The target was the ribonuclease P protein component from Candidatus Kaiserbacteria.

Target sequence: MTRDVRLKRADVAAFGRPSKRFHGALFSLSVAPLPPVRQWAYACIVSKRVAGKATHRNRIKRRCREAARRSLKEFPPQKPAALVFRAKEAAGEATFADIDADVRALVDKIARTGYNLSQ

Starting minibinder sequence: MSWEDLDDEVEAAVELLIQLAEYASESGDGDYRFILEDDDGNTTAVVLDHSEESIDSLRRALRYLLRSS

Predicted starting complex, target first:
């Protein structure tokens, strides 16, 4: 059975241009509403300003996604949420351990503050 | 918005929507059809399956949706 999910331009734009962000040393994190069919989803944005080569950007993205997956499995949000990480320039030369620590701290901050999905 | 920023926004949305579709498949909810509506009320429907063609269709639809601002 096919399930329809309706999204307006504004809903999709919120994934990448949030009204509120939480900041770490290597990433900023934004939380946007997610259709209530999953507890969470995550994405990692790495601009060319952070890393000029696509292979480098993809490596940063992959490391960020793995860190997010591990952290969210341990500390899932209570409400359906889209978590969008945006790399800062410092992430360009960061190790996986640094990325993992920064992402975990951001996820922990969201869990402890009881974030509000209202924009 | 620069073209680079648009590409980043599109790929983030693709990542999120793929995860929704994967969750539905694992939970037995079936497939997702995404109905994307622009500011003029025009809609585009994309059904995600596991093919690269469906992912490319989603990417194109999202790019179109986000390029008008």
């Amino acid at each position: 059975m096919t399930r329809d999910v309706r999204l307006k331009r504004a809903d999709v734009a919120a994934f990448g241009r949030p009204s509120k962000r939480f900041h770490g040393a290597l990433f900023s994190l934004s939380v946007a509403p997610l259709p209530p069919v999953r507890q969470w989803a995550y994405a990692c944005i790495v601009s060319k300003r952070v890393a000029g080569k696509a292979t480098h950007r993809n490596r940063i993205k992959r490391r960020c996604r793995e860190a997010a997956r591990r952290s969210l499995k341990e500390f899932p949000p209570q409400k359906p949420a889209a978590l969008v990480f945006r790399a800062k320039e410092a992430a360009g030369e960061a190790t996986f351990a640094d990325i993992d620590a920064d992402v975990r701290a951001l996820v922990d901050k969201i869990a402890r503050t009881g974030y509000n999905l209202s924009q | 918005m620069s073209w680079e920023d648009l590409d980043d926004e599109v790929e983030a949305a693709v990542e999120l929507l793929i995860q929704l579709a994967e969750y539905a498949s694992e939970s037995g909810d079936g497939d997702y059809r995404f109905i994307l509506e622009d500011d003029d009320g025009n809609t585009t429907a994309v059904v995600l399956d596991h093919s690269e063609e469906s992912i490319d269709s989603l990417r194109r639809a999202l790019r179109y949706l986000l390029r008008s601002s």

All structures and effects described here were computed, not measured, and real binding may differ.

## Variant 1

The binder edits L16->E, I35->V and L66->I sharply lowered predicted affinity relative to the starting design, which remained the baseline. No reliable complex was obtained. Binder L16, in helix 1, had rested against target F15, A41, Y42, A43 and A82. A charge in this nonpolar patch was a likelier cause than the conservative edits in the strand and helix 2.

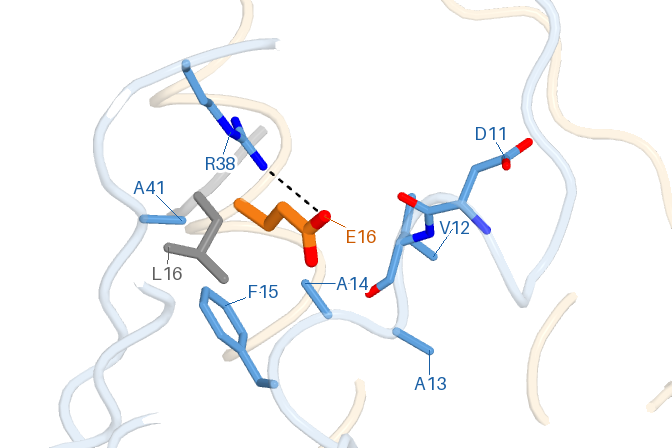
L16->E, with the old side chain in gray, the new one in orange and target residues including V12, F15 and A41 in blue. Dashes in these pictures mark polar contacts in a single prediction; the text follows the consensus of the predictions, so the two can differ.

## Variant 2

E9->K, Q19->N and F34->D amounted to a large downgrade in predicted binding, and the binder could not be placed with confidence. In helix 1, E9 had touched target G16, and Q19 had hydrogen-bonded to the backbone of target Y42. Strand residue F34 had covered target V5, a poor partner for aspartate. Any of these edits could have contributed.

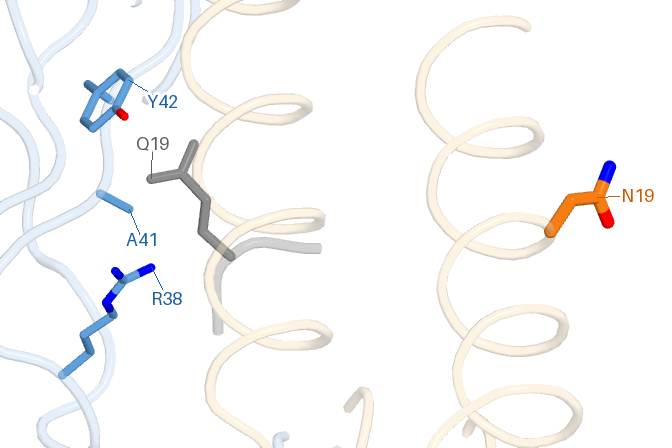
Q19->N near target R38, A41 and Y42, with the variant superimposed on the baseline pose.

## Variant 3

Carrying M1->E, F34->V and L65->M, the binder formed a weaker predicted interaction than the baseline. Its first residue lost contact with target R17, and the smaller V34 only grazed target V5. Binder M65 preserved leucine's contacts with target R9 and V12, suggesting that the loss arose at position 1 or 34.

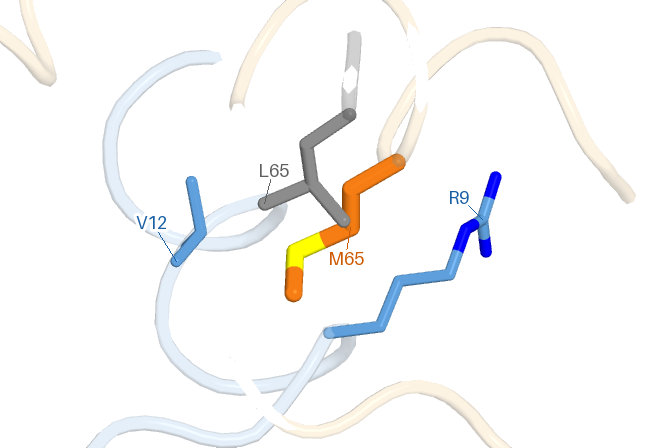
L65->M beside target R9 and V12.

## Variant 4

With E15->V, L16->G and Y23->I, predicted affinity fell far below the baseline, and no dependable binding mode emerged. These helix 1 edits removed the carboxylate that had paired with target R65, the leucine beside target F15 and the ring against target R38. Glycine may also have destabilized the helix.

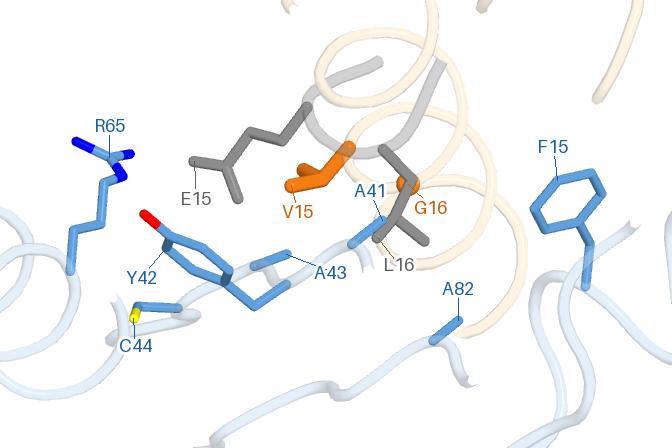
L16->G and E15->V with target F15, A41, Y42, A43 and R65.

## Variant 5

Q19->W, Y23->E and R33->N were about neutral for predicted binding and were not retained. Binder W19 lost the hydrogen bond to target Y42 but reached target W40, while the E23 backbone bonded to target R38. Binder N33 replaced a salt bridge to target D4 with a hydrogen bond and kept its backbone pairing. Gains and losses may have balanced.

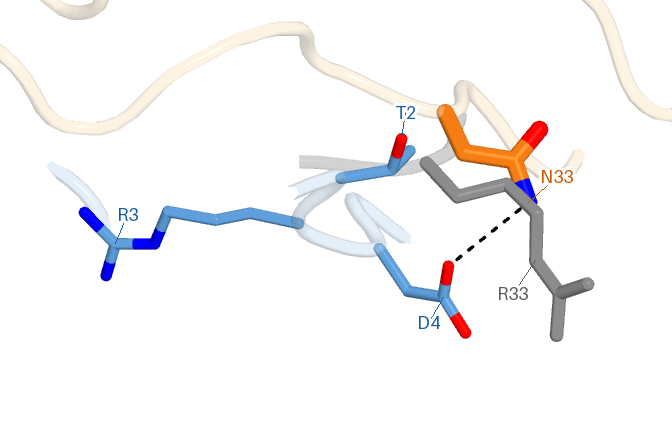
R33->N alongside target T2, R3 and D4.

## Variant 6

The binder bearing L20->W and S68->D was predicted to interact more weakly than the baseline. Its L20 had lain against target L34 and R38, whereas tryptophan met target V5, P35 and V37, perhaps being too bulky for the original site. Near the binder's C terminus, D68 lost the backbone hydrogen bond to target R9.

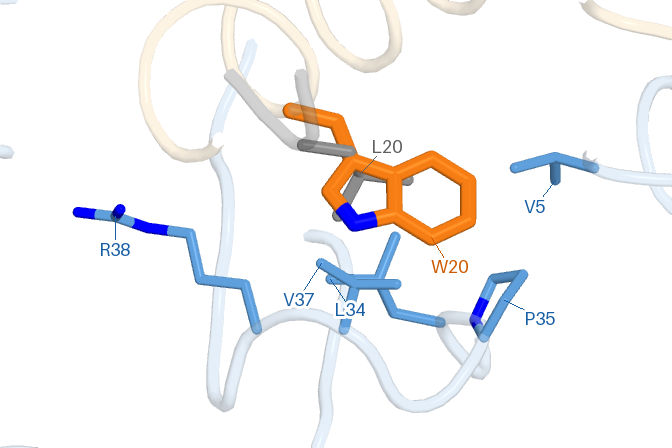
L20->W among target V5, L34, P35, V37 and R38.

## Variant 7

L16->V, Q19->F and L65->D lowered computed affinity relative to the baseline. Binder V16 still reached target F15 and A82 but no longer A41, Y42 or A43, and D65 in helix 2 lost target V12. Binder F19 exchanged a hydrogen bond for contact with target W40. Reduced nonpolar packing at the former leucines offered a plausible explanation.

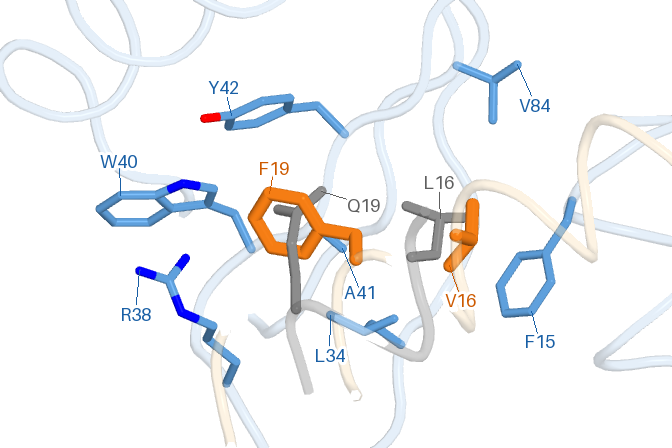
L16->V and Q19->F with target F15, W40, A41 and Y42.

## Variant 8

D8->E, D31->P and S69->N were roughly neutral for modelled binding, so the baseline stood. Binder E8 stayed against target I45, and position 69 gave up only a marginal contact. Proline, which lacks an amide hydrogen, lost the backbone bond to target M1 but kept that to R3, suggesting some tolerance at this end of the strand.

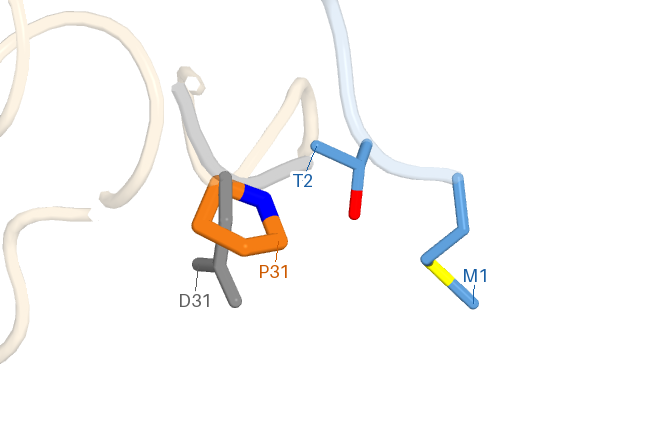
D31->P next to target M1 and T2.

## Variant 9

Carrying D5->E, E9->K and L36->K, the binder had a much weaker predicted interaction than the baseline and no trustworthy placement. Binder D5 had made no stable contact, but strand residue L36 had packed against target L7. Lysine probably suited that nonpolar site poorly, and the added positive charges may have been repelled by the arginine-rich target.

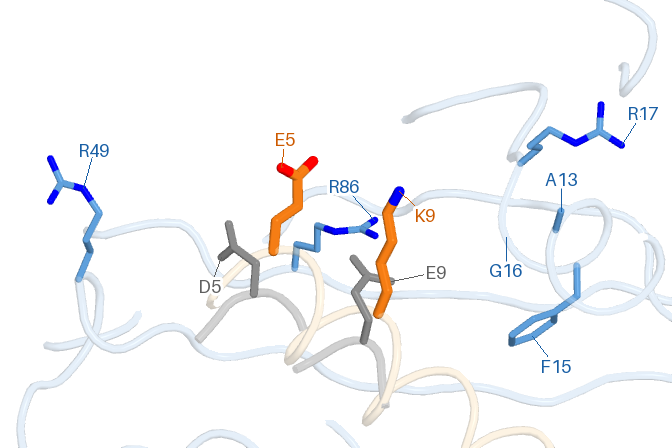
E9->K and D5->E with target G16, R17, R49 and R86.

## Variant 10

Y23->I and L65->A greatly reduced predicted affinity from the baseline. Binder position 23 shifted its contact from target R38 to Q39. Binder A65 lost both the packing against target V12 and the backbone hydrogen bond to target R9. Since methionine had preserved both, a long nonpolar side chain probably helped seat helix 2, although this edit was not isolated.

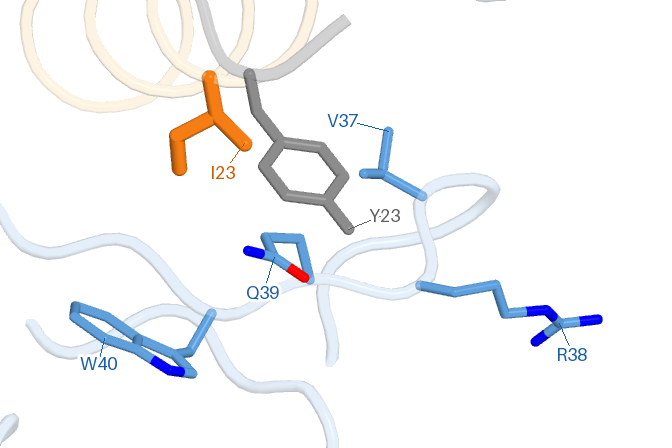
Y23->I beside target V37, R38, Q39 and W40.

## Variant 11

E9->T and Y23->R were an upgrade to predicted binding, and this variant became the baseline. Binder T9 touched target V12 and A13 as well as G16. Where tyrosine had leaned on target R38, binder R23 hydrogen-bonded to target Q39 and the W40 backbone. Binder A13 also gained contact with target F15. The compact threonine may have let helix 1 settle closer, while arginine supplied hydrogen-bond donors with a long reach.

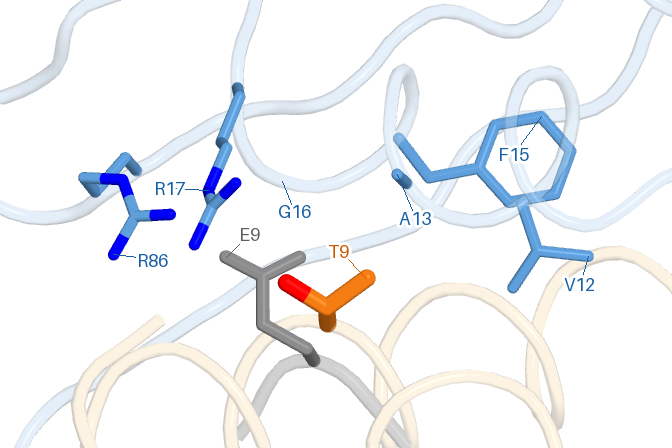
E9->T with target V12, A13, F15 and G16.

## Variant 12

With E4->Q, L16->F and L20->V, the binder formed a weaker modelled interaction than the new baseline. Binder F16 lost target Y42 and A43, and V20 lost target L34, whereas position 4 had only faint contacts to lose. The rigid ring and the shorter valine both appeared to fit less well than leucine.

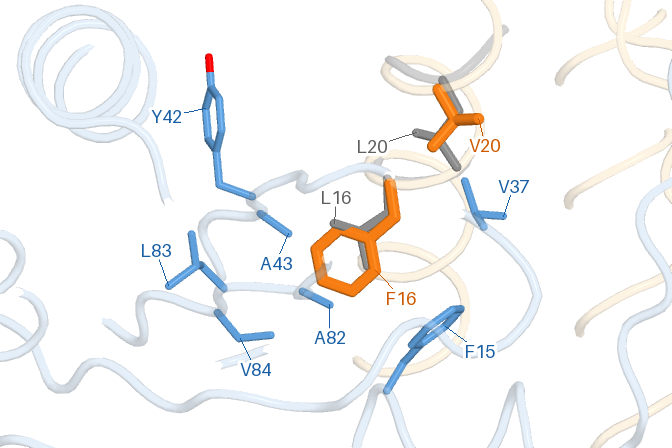
L16->F and L20->V among target F15, V37, Y42, A43 and A82.

## Variant 13

D5->E, E15->Q and I35->V raised predicted affinity and were carried into the baseline. Binder Q15 kept its contact with target A43 and a hydrogen bond to the target C44 backbone, but lost the salt bridge to target R65. Binder V35 reproduced isoleucine's contacts, and E5 had no persistent partner. The edited sites thus did not explain the gain. New packing of binder T9, E11 and A12 against target F15, I45 and V84, respectively, suggested a better-seated helix.

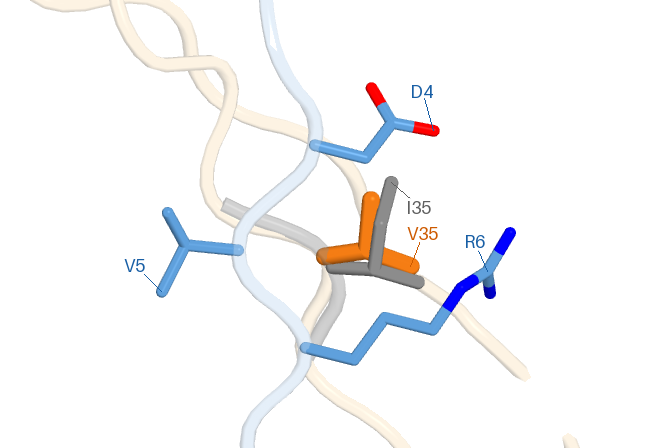
I35->V alongside target D4, V5 and R6.

## Variant 14

D8->E, D31->L and Y32->L together improved predicted binding, making this variant the baseline. Binder E8 still met target I45, and L31 kept the backbone pairing with target M1 and R3. Binder L32 retained target V5 but gave up tyrosine's packing against target R3 and hydrogen bond to target Q39. These contacts did not account for the improvement.

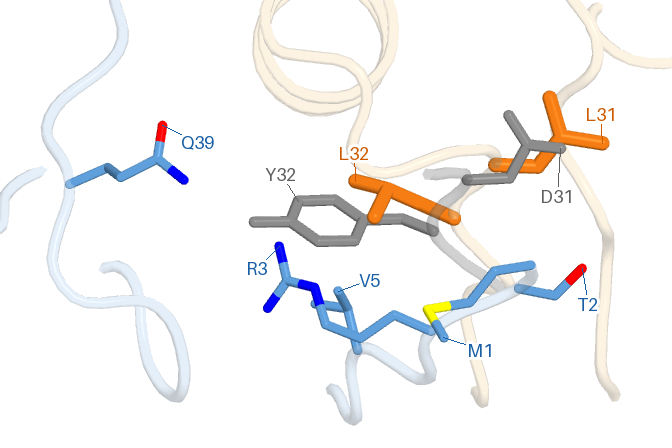
Y32->L and D31->L with target M1, R3, V5 and Q39.

## Variant 15

Carrying L16->I, Q19->L and S25->M, the binder roughly matched the baseline in predicted strength and was not adopted. Its I16 held target F15, A41 and A43, exchanging target Y42 and A82 for L34. Binder L19 packed as glutamine had, without the hydrogen bond, and M25 made no lasting contact. The nonpolar patch apparently accepted another aliphatic residue of leucine's size.

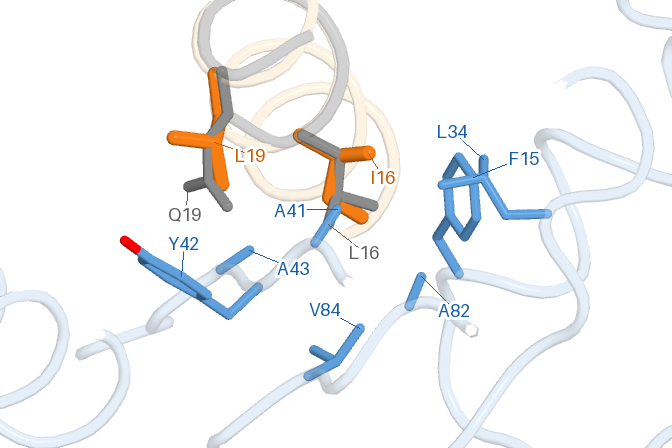
L16->I and Q19->L among target F15, L34, A41, Y42 and A43.

## Variant 16

Q19->Y, L32->N and D39->H lowered expected affinity relative to the baseline. Binder Y19 reached target W40 but lost the bond to target Y42, and binder R23 lost its bonds to target Q39 and W40. Binder N32 no longer held target V5, and H39 shed a glancing contact with target R9. The ring may have displaced the arginine, while asparagine probably suited a valine partner poorly.

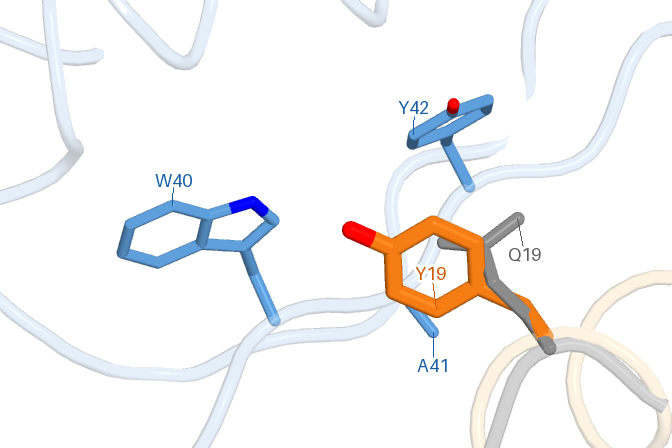
Q19->Y beside target W40, A41 and Y42.

## Variant 17

T9->F, L31->D and R33->V were a major downgrade from the baseline in predicted binding. Binder F9 left target F15 and lay against target A13, G16 and R17. In the strand, D31 lost the backbone bond to target M1, and V33 kept its backbone pairing but could not form the salt bridge to target D4. Bulk at position 9 and the missing charge pair were both plausible causes.

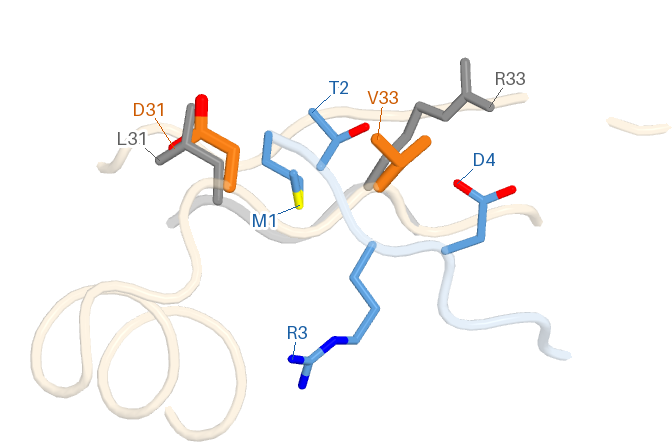
R33->V and L31->D along target M1, T2, R3 and D4.

## Variant 18

The binder bearing L16->K, L20->E and R33->F interacted far more weakly than the baseline in the prediction, which yielded no reliable arrangement. The leucines had covered a surface including target F15, L34, V37 and A82, where burying charges would probably be costly. The arginine partner of target D4 was also removed.

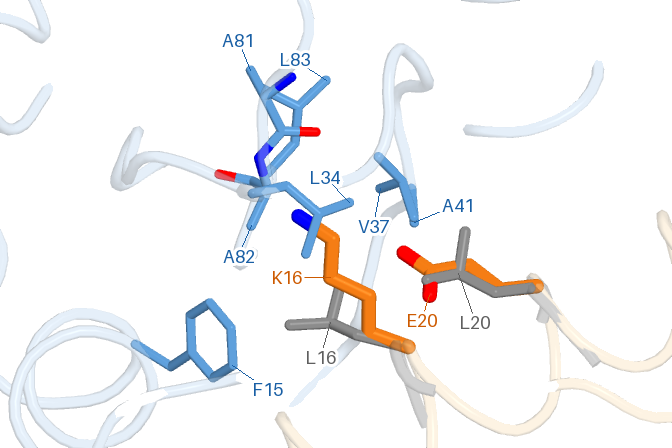
L16->K and L20->E near target F15, L34, V37 and A82, with the variant superimposed on the baseline pose.

## Variant 19

Q19->L, V35->I and S69->N left predicted affinity about level with the baseline, which was kept. Binder L19 again packed against target A41 and Y42 without a hydrogen bond, I35 made the same contacts as valine, and N69 rested more fully on target R9. The hydrogen bond from position 19 therefore appeared dispensable.

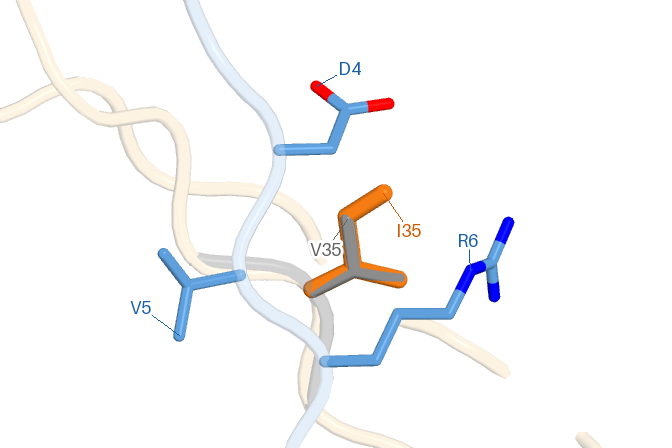
V35->I alongside target D4, V5 and R6.

## Final design and target preferences

Variant 14 was the best design, with predicted binding far better than at the start. It combined D5->E, D8->E, E9->T, E15->Q, Y23->R, D31->L, Y32->L and I35->V.

Final sequence: MSWEELDETVEAAVQLLIQLAERASESGDGLLRFVLEDDDGNTTAVVLDHSEESIDSLRRALRYLLRSS

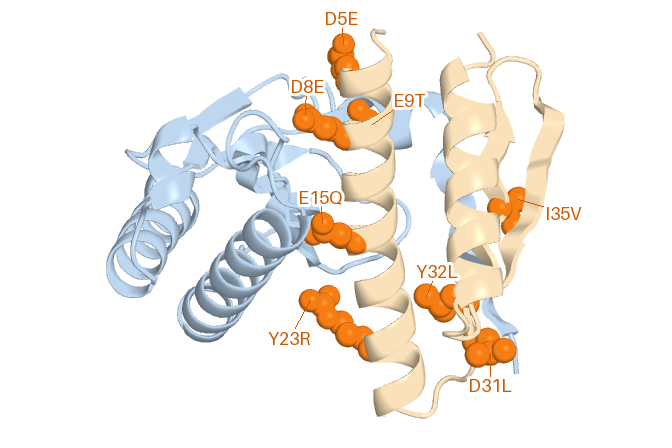
The final complex, with the target in pale blue, the binder in pale orange and side chains that differ from the start as orange spheres.

The predictions favored a nonpolar core on binder helix 1, with leucine or isoleucine at position 16 against target F15, A41 and A43, and leucine at 20 against target L34 and V37. Around it, the best design had a compact threonine at 9, and glutamine at 15 and arginine at 23 bonding to the target backbone. Position 19 accepted glutamine or leucine. In the confidently modelled final complex, binder E5 and E11 also formed salt bridges with target R17 and K61, respectively.

The favored binder strand paired its backbone at positions 31, 33, 35 and 37 with the target's N-terminal segment. It presented nonpolar side chains at 32, 34 and 36 to target V5 and L7, arginine at 33 to target D4, and valine or isoleucine at 35 to target D4 and R6. In helix 2, leucines 62, 65 and 66 covered target V12, while the binder backbone at 65, 66 and 68 held target R9.

Because edits always came in groups, these preferences remained inferences. The predictions disfavored variants that put charges at binder positions 16, 20, 34, 36 or 65, shrank the side chains at 16, 20, 34 or 65, placed lysine at 9, or introduced aromatic bulk at 9, 16 or 20.